Student: The target is a bacterial ferredoxin: MTHIVTERCVNCRYTDCATVCPVECFWETTDPAMLVIDPDTCIDCGLCIPECPVHAIYTEDELPEQYAEWKAKNAELTKKGTNLTQKKDALPGALTLEQVQQKERDKGWDIPEPGGT

The starting minibinder is: SARRRRLRRYMVEVALIVMEIHGVPFEPPPGAPEGSEEYENAAMAQLRRWGRRNGMPRSPRMLRHMRRLRARMRAKIAADDAAERAARQ

Predicted structure:
Amino acid sequence: MTHIVTERCVNCRYTDCATVCPVECFWETTDPAMLVIDPDTCIDCGLCIPECPVHAIYTEDELPEQYAEWKAKNAELTKKGTNLTQKKDALPGALTLEQVQQKERDKGWDIPEPGGT
Amino acid sequence: SARRRRLRRYMVEVALIVMEIHGVPFEPPPGAPEGSEEYENAAMAQLRRWGRRNGMPRSPRMLRHMRRLRARMRAKIAADDAAERAARQ
């Protein structure tokens, strides 16, 4: 069982999550620009979930259907990423939680927030 | 802040549990009492150094502990949110 960074992180990349990961399982990518979790390193502790300003991280068993593809994408993108352990500035176009939620509503989606937020 | 202090305590608890499960005794700095910032920083640093040298095996026992910790953390967040709502009434 692991945690999954979803599309909510794309072009935001706040990095707060990486600063609380005890096992350094976060990997930064540039296409898409985001962080992803290495599922083979994650220990399922959940510390990262409340730290993400846009609530981009879900446990595997709570992953919304609309974001199902992100399970495989985290594993795939990890292999192309760079291990990130320290805070970086969010990307210039980073959205707020309200803006991310509005984008989802504009698509007709009703995405539940991750547990523990 | 209280939220940051609580999160830090959870981080330290995770670090100590992972080290205990892998047989790596935590060696706190001399004179650093449990709960001090120095103690907490040392626990996180030791776990991260150990993991970089040795990798991080994912045993069923460790994953069960992590699920229990996560459930406790979620319950505490929910209780704090409820207390804040009650205080505003």

Every structure and outcome here is a computed prediction, not a measurement.

The first trial swaps binder arginine 48 to proline and aspartate 81 to asparagine. Arg48 touches target Glu24 and hydrogen-bonds to Cys21's backbone; Asp81 grazes target Thr117. True or false: this variant is predicted to outperform our template, the best design so far.

Tutor: False, it fares far worse, with no reliable pose. Proline may disrupt helix 2, though neither swap is tested alone.

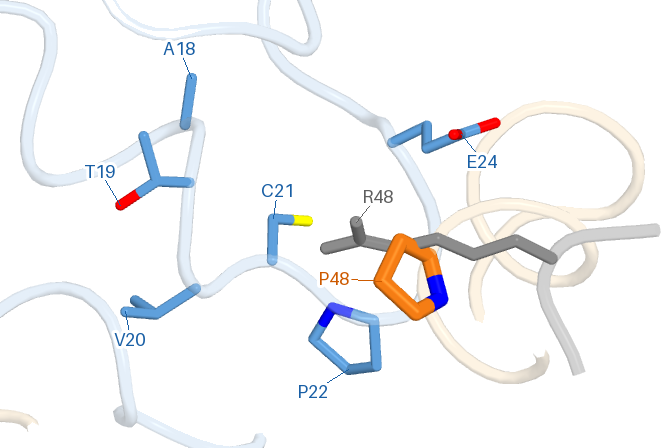
Arginine 48 to proline, overlaid on the template pose near Cys21 and Glu24, with the old side chain gray, the new orange and target residues blue. Throughout, dashed lines are the polar contacts of just the one model drawn; the text follows the consensus of the predictions, so the two can differ.

Student: Will methionine 66 to isoleucine, at a position touching target Ile43 and Cys45, strengthen predicted binding?

Tutor: Yes, greatly, and this becomes the template. Ile66 keeps only Cys45, while binder Tyr10 gains target Cys45 and Leu47. The shorter side chain may let helix 1 settle differently.

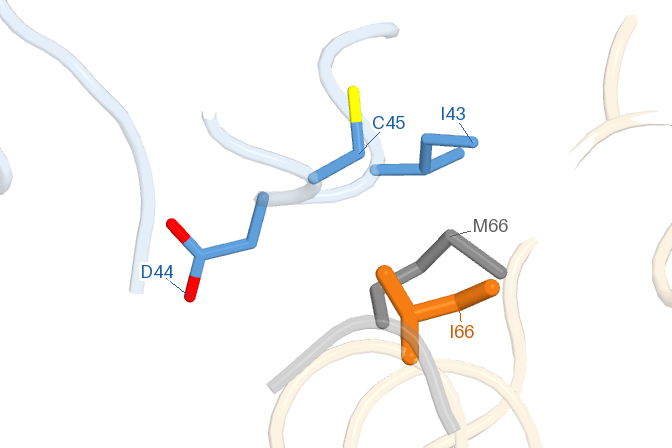
Methionine 66 to isoleucine, beside target Ile43 and Cys45.

Student: Imagine changing leucine 63 to aspartate, where leucine rests on target Ile43. How does predicted affinity compare?

Tutor: Far lower, with no dependable placement. In this template, a charge probably sits badly against nonpolar Ile43.

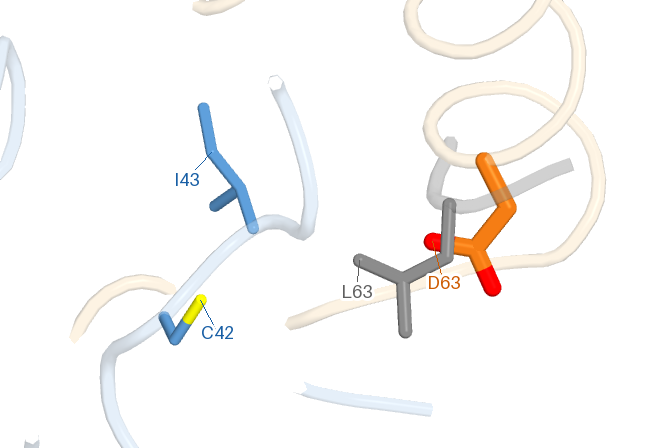
Leucine 63 to aspartate, beside target Cys42 and Ile43.

Student: Binder Arg70 touches target Cys45 and holds Asp44 by a salt bridge and backbone hydrogen bond. Is it true that arginine 70 to tyrosine should outperform the template?

Tutor: No, it is predicted to do far worse, and its pose is uncertain. Neutral tyrosine presumably cannot replace the charge pairing.

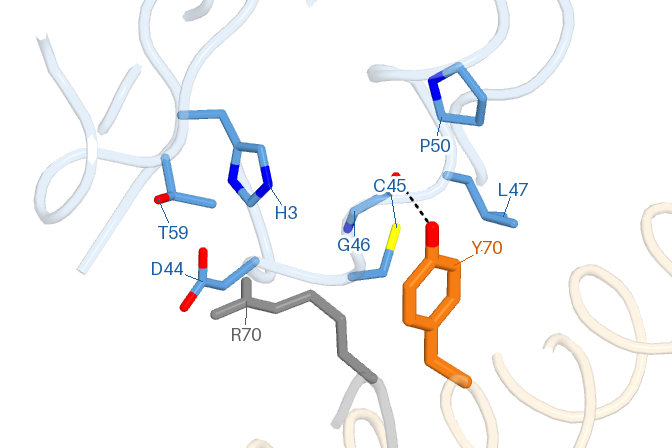
Arginine 70 to tyrosine, beside target Asp44 and Cys45.

Student: Will glycine 51 to valine with isoleucine 66 to methionine strengthen predicted binding? Gly51 has no steady partner, and Ile66 touches target Cys45.

Tutor: Yes, and both enter the template. The pose shifts: Val51 meets target Thr41, Met66 meets target Asp44, and binder Arg3 pairs with target Glu51. Since this is the starting sequence plus Val51, valine likely supplies the gain through added packing.

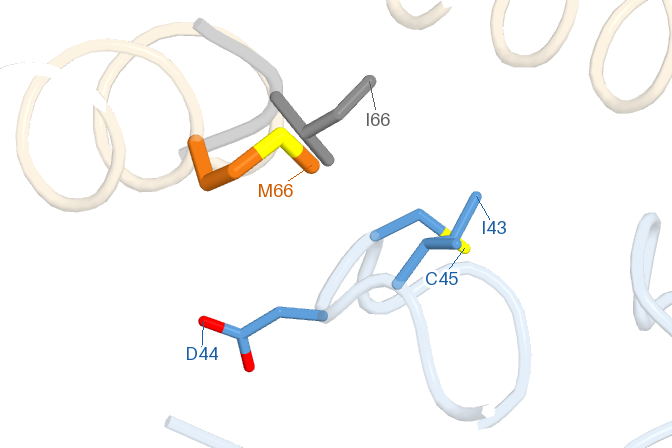
Isoleucine 66 to methionine, beside target Ile43, Asp44 and Cys45.

Student: Picture valine 51 to serine with arginine 74 to lysine, at positions touching target Thr41 and Gly115 respectively. What affinity is expected?

Tutor: Much lower. Ser51 only brushes target Val23, while Lys74 engages target Gly115 and Gly116. Lost valine packing is plausible, but the swaps aren't separated.

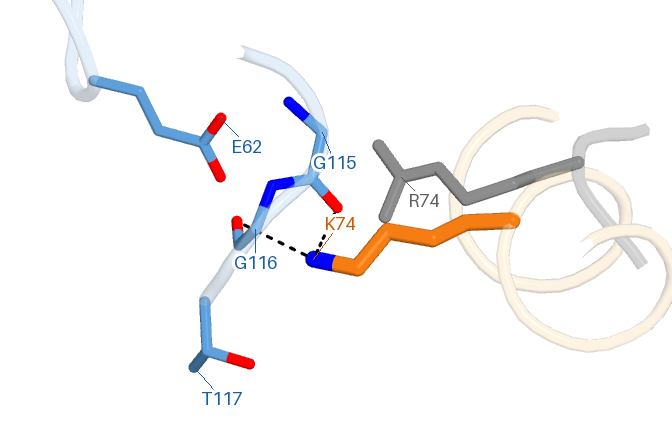
Arginine 74 to lysine, beside target Gly115 and Gly116.

Student: Binder Arg58 hydrogen-bonds to target Pro39's backbone; Arg70 grips target Asp44 and lies against Cys45, Gly46 and Thr59. True or false: arginine 58 to glycine with arginine 70 to lysine should beat the template.

Tutor: False, the prediction is far worse, without a trustworthy pose. Glycine may loosen the loop, and lysine lacks arginine's broad hydrogen-bonding head.

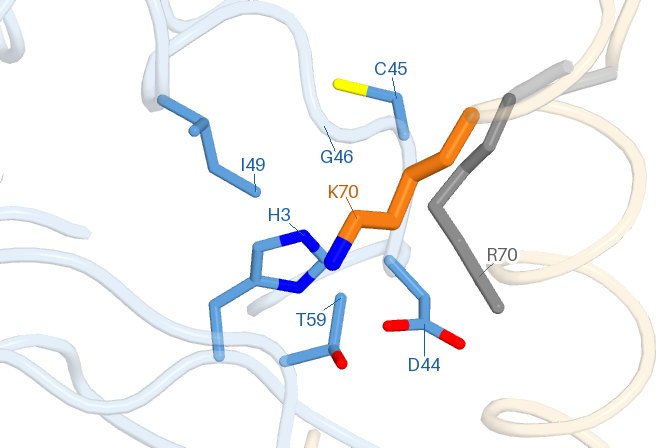
Arginine 70 to lysine, overlaid on the template pose near target Asp44 and Thr59.

Student: Will methionine 11 to glutamine with arginine 70 to tyrosine tighten modelled binding? Met11 covers target Thr19, Val20 and Pro22; Arg70 holds target Asp44.

Tutor: No, it weakens greatly. Gln11 finds no lasting partner and Tyr70 hardly reaches Asp44, so lost packing and lost charge pairing may both contribute.

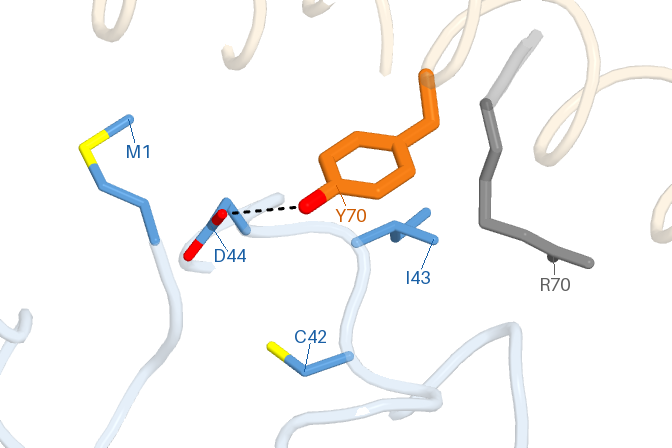
Arginine 70 to tyrosine near target Asp44, with the old binder overlaid on the new pose.

Student: Imagine only arginine 48 to isoleucine. The arginine lies on target Val23 and salt-bridges Glu24. How does predicted affinity compare?

Tutor: Far lower. Ile48 merely skims target Pro22 and Val23, suggesting this position needs arginine's reach and charge.

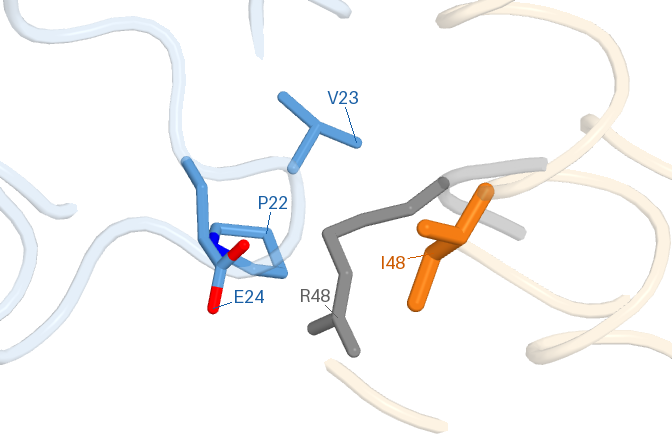
Arginine 48 to isoleucine, beside target Pro22, Val23 and Glu24.

Student: Binder Arg3 salt-bridges target Glu51, and binder Val51 touches target Thr41. True or false: arginine 3 to histidine with valine 51 to phenylalanine should outperform the template.

Tutor: False, it is predicted to underperform. His3 hydrogen-bonds to target Glu51, and Phe51 reaches target Ile43. Either the lost salt bridge or the added bulk could be responsible.

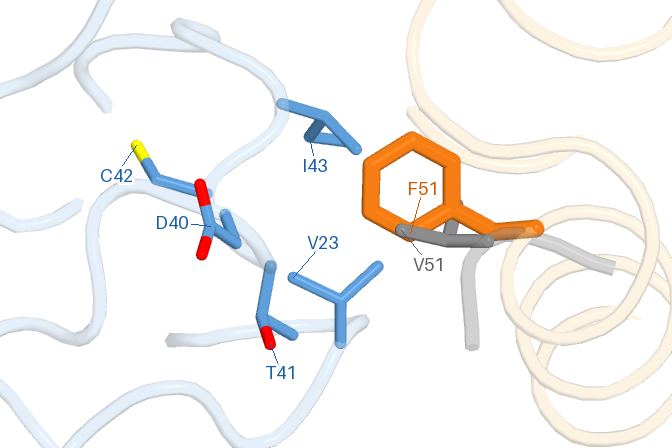
Valine 51 to phenylalanine, beside target Thr41 and Ile43.

Student: Will arginine 70 to lysine with methionine 73 to leucine strengthen predicted binding? Arg70 holds target Asp44, and Met73 touches target Leu47.

Tutor: No, it is far weaker, with no convincing pose. Charge alone may be insufficient at 70, although leucine could share the blame.

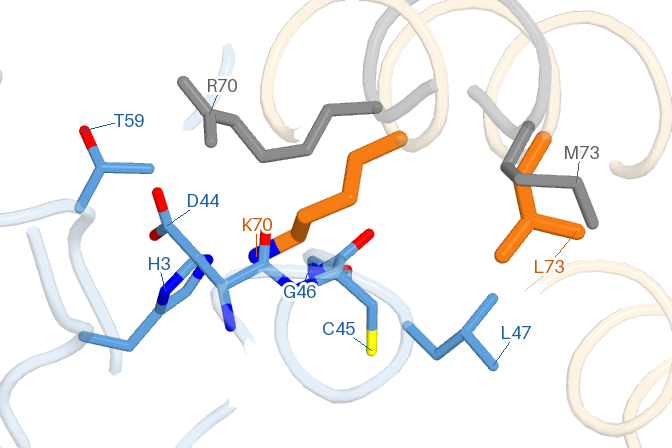
Arginine 70 to lysine and methionine 73 to leucine, overlaid on the template pose near target Asp44 and Leu47.

Student: Consider methionine 11 to leucine alone, against target Thr19, Val20 and Pro22. What affinity is expected?

Tutor: Much lower, and the binder's placement is unresolved. Leucine is also nonpolar, so methionine's slender, flexible shape probably matters.

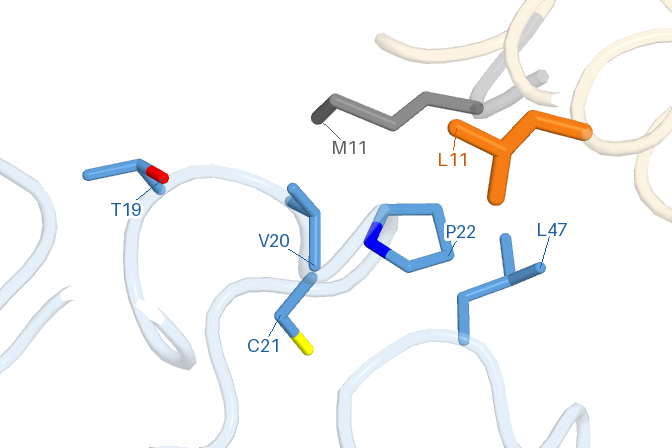
Methionine 11 to leucine, beside target Thr19, Val20 and Pro22.

Student: Binder Met11 covers that same patch, and Val14 touches target Cys45 and Leu47. Is it true that methionine 11 to arginine with valine 14 to isoleucine should beat the template?

Tutor: No, it is predicted to fall far behind. Arg11 hydrogen-bonds to target Thr19's backbone and meets Val20, Pro22 and Leu47. Ile14 keeps valine's partners, but binder Met73 loses Leu47. Charge on this nonpolar patch may be costly.

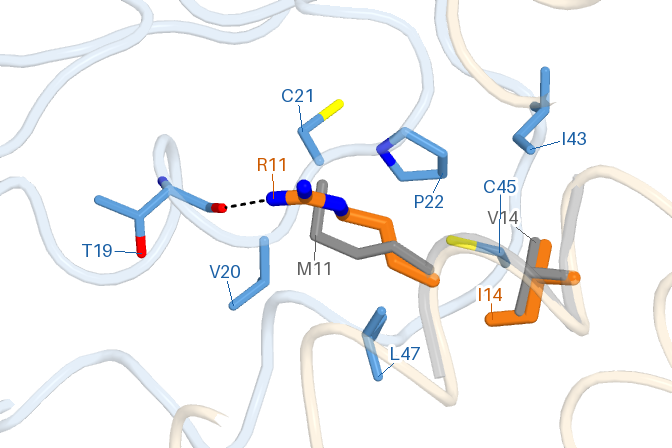
Methionine 11 to arginine and valine 14 to isoleucine, beside target Thr19, Pro22 and Leu47.

Student: Will arginine 48 to tyrosine with methionine 66 to tyrosine tighten modelled binding? Arg48 contacts target Val23 and Glu24; Met66 contacts target Asp44.

Tutor: No, it is far weaker, and no clear pose emerges. The salt bridge to Glu24 becomes impossible, and the rings may crowd the interface.

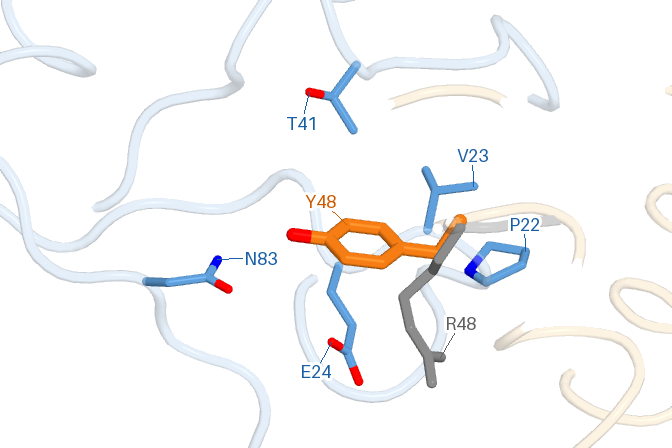
Arginine 48 to tyrosine, overlaid on the template pose near target Val23 and Glu24.

Student: Imagine methionine 11 to phenylalanine with methionine 56 to arginine. Met11 covers target Thr19, Val20 and Pro22; Met56 touches target Ile43. How does predicted affinity compare?

Tutor: Far lower. Arg56 hydrogen-bonds to the target backbone at Met1 and Asp40. Phe11 meets target Pro22 and Leu47, while binder Leu7 and Tyr10 lose contacts, perhaps because the ring displaces helix 1.

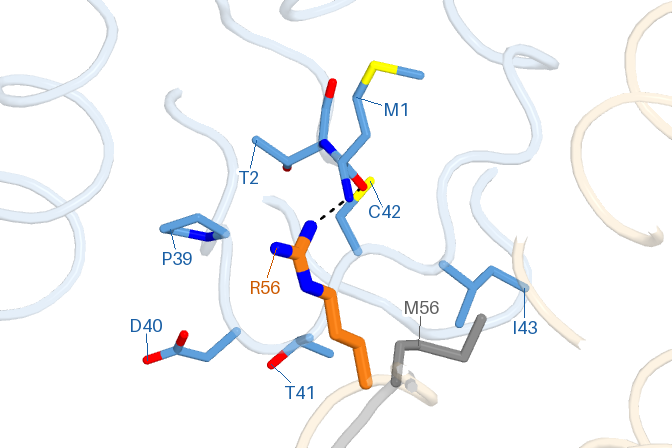
Methionine 56 to arginine, beside target Met1, Asp40 and Thr41.

Student: Binder Val51 touches target Thr41, and Arg58 bonds to target Pro39's backbone. True or false: valine 51 to isoleucine with arginine 58 to lysine should outperform the template.

Tutor: False, the prediction is far worse. Ile51 moves to target Val23, Lys58 bonds to target Cys42's backbone, and binder Arg70 loses its packing against target Asp44. These modest changes don't explain so large a drop.

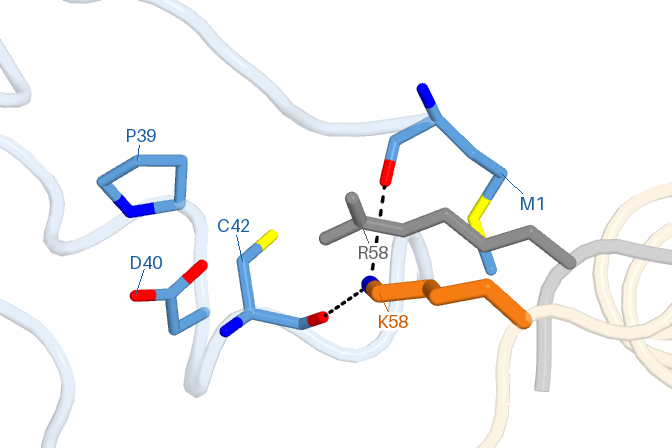
Arginine 58 to lysine, beside target Pro39 and Cys42.

Student: Will valine 14 to glutamate, where valine meets target Cys45 and Leu47, strengthen predicted binding?

Tutor: No, it weakens sharply. Glu14 keeps only Cys45, though binder Arg52 gains hydrogen bonds to target Glu24 and Asn83. A carboxylate probably suits this nonpolar spot poorly.

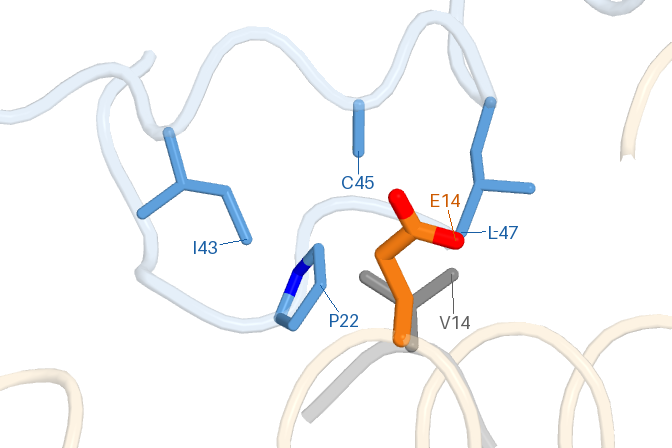
Valine 14 to glutamate, beside target Cys45 and Leu47.

Student: Picture histidine 22 to isoleucine with leucine 63 to aspartate. His22 has no steady target partner, and Leu63 touches target Met1. What affinity is expected?

Tutor: Higher, so both join the template. Ile22 also lacks a steady partner. Asp63 hydrogen-bonds to Met1's backbone despite the like charge of nearby target Asp44, and binder Met56 gains a backbone bond with target Asp40. The earlier pose shift may explain why aspartate is now tolerated, or Ile22 may help indirectly.

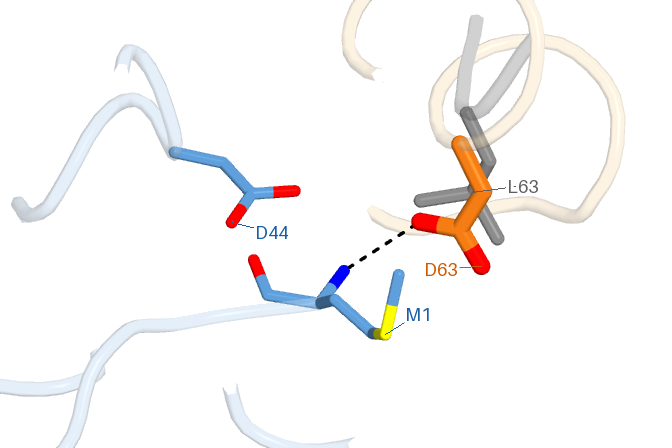
Leucine 63 to aspartate, beside target Met1 and Asp44.

Student: Which design is best overall?

Tutor: That one, carrying Ile22, Val51 and Asp63, and predicted to bind far better than the start: SARRRRLRRYMVEVALIVMEIIGVPFEPPPGAPEGSEEYENAAMAQLRRWVRRNGMPRSPRMDRHMRRLRARMRAKIAADDAAERAARQ

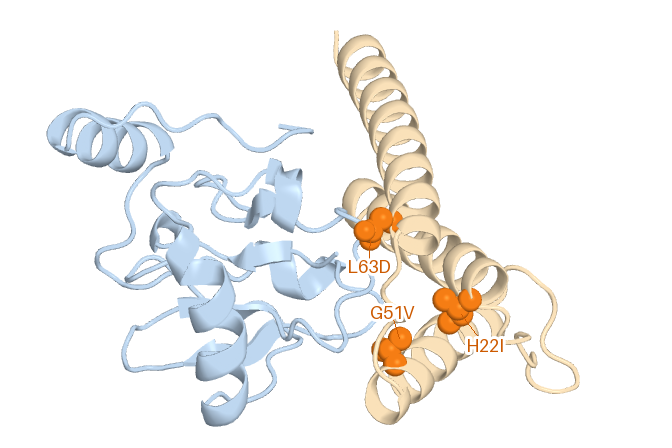
The final complex, with the target pale blue, the binder pale orange and side chains differing from the start as orange spheres.

Student: What does this target want from a binder?

Tutor: The predictions favor arginines at binder positions 48 and 70, pairing with target Glu24 and Asp44. They also favor well-fitted nonpolar side chains: flexible Met11 on target Val20 and Pro22, Val14 on target Cys45 and Leu47, and compact Val51 on target Val23 and Thr41. Binder Arg58 supplies hydrogen bonds to the target backbone, though it is only tested in paired swaps, and aspartate at 63 depends on context.

They argue against replacing those arginines, even with lysine where that is tried, putting charge at 11 or 14, and assuming that any nonpolar residue will serve at 11 or 51.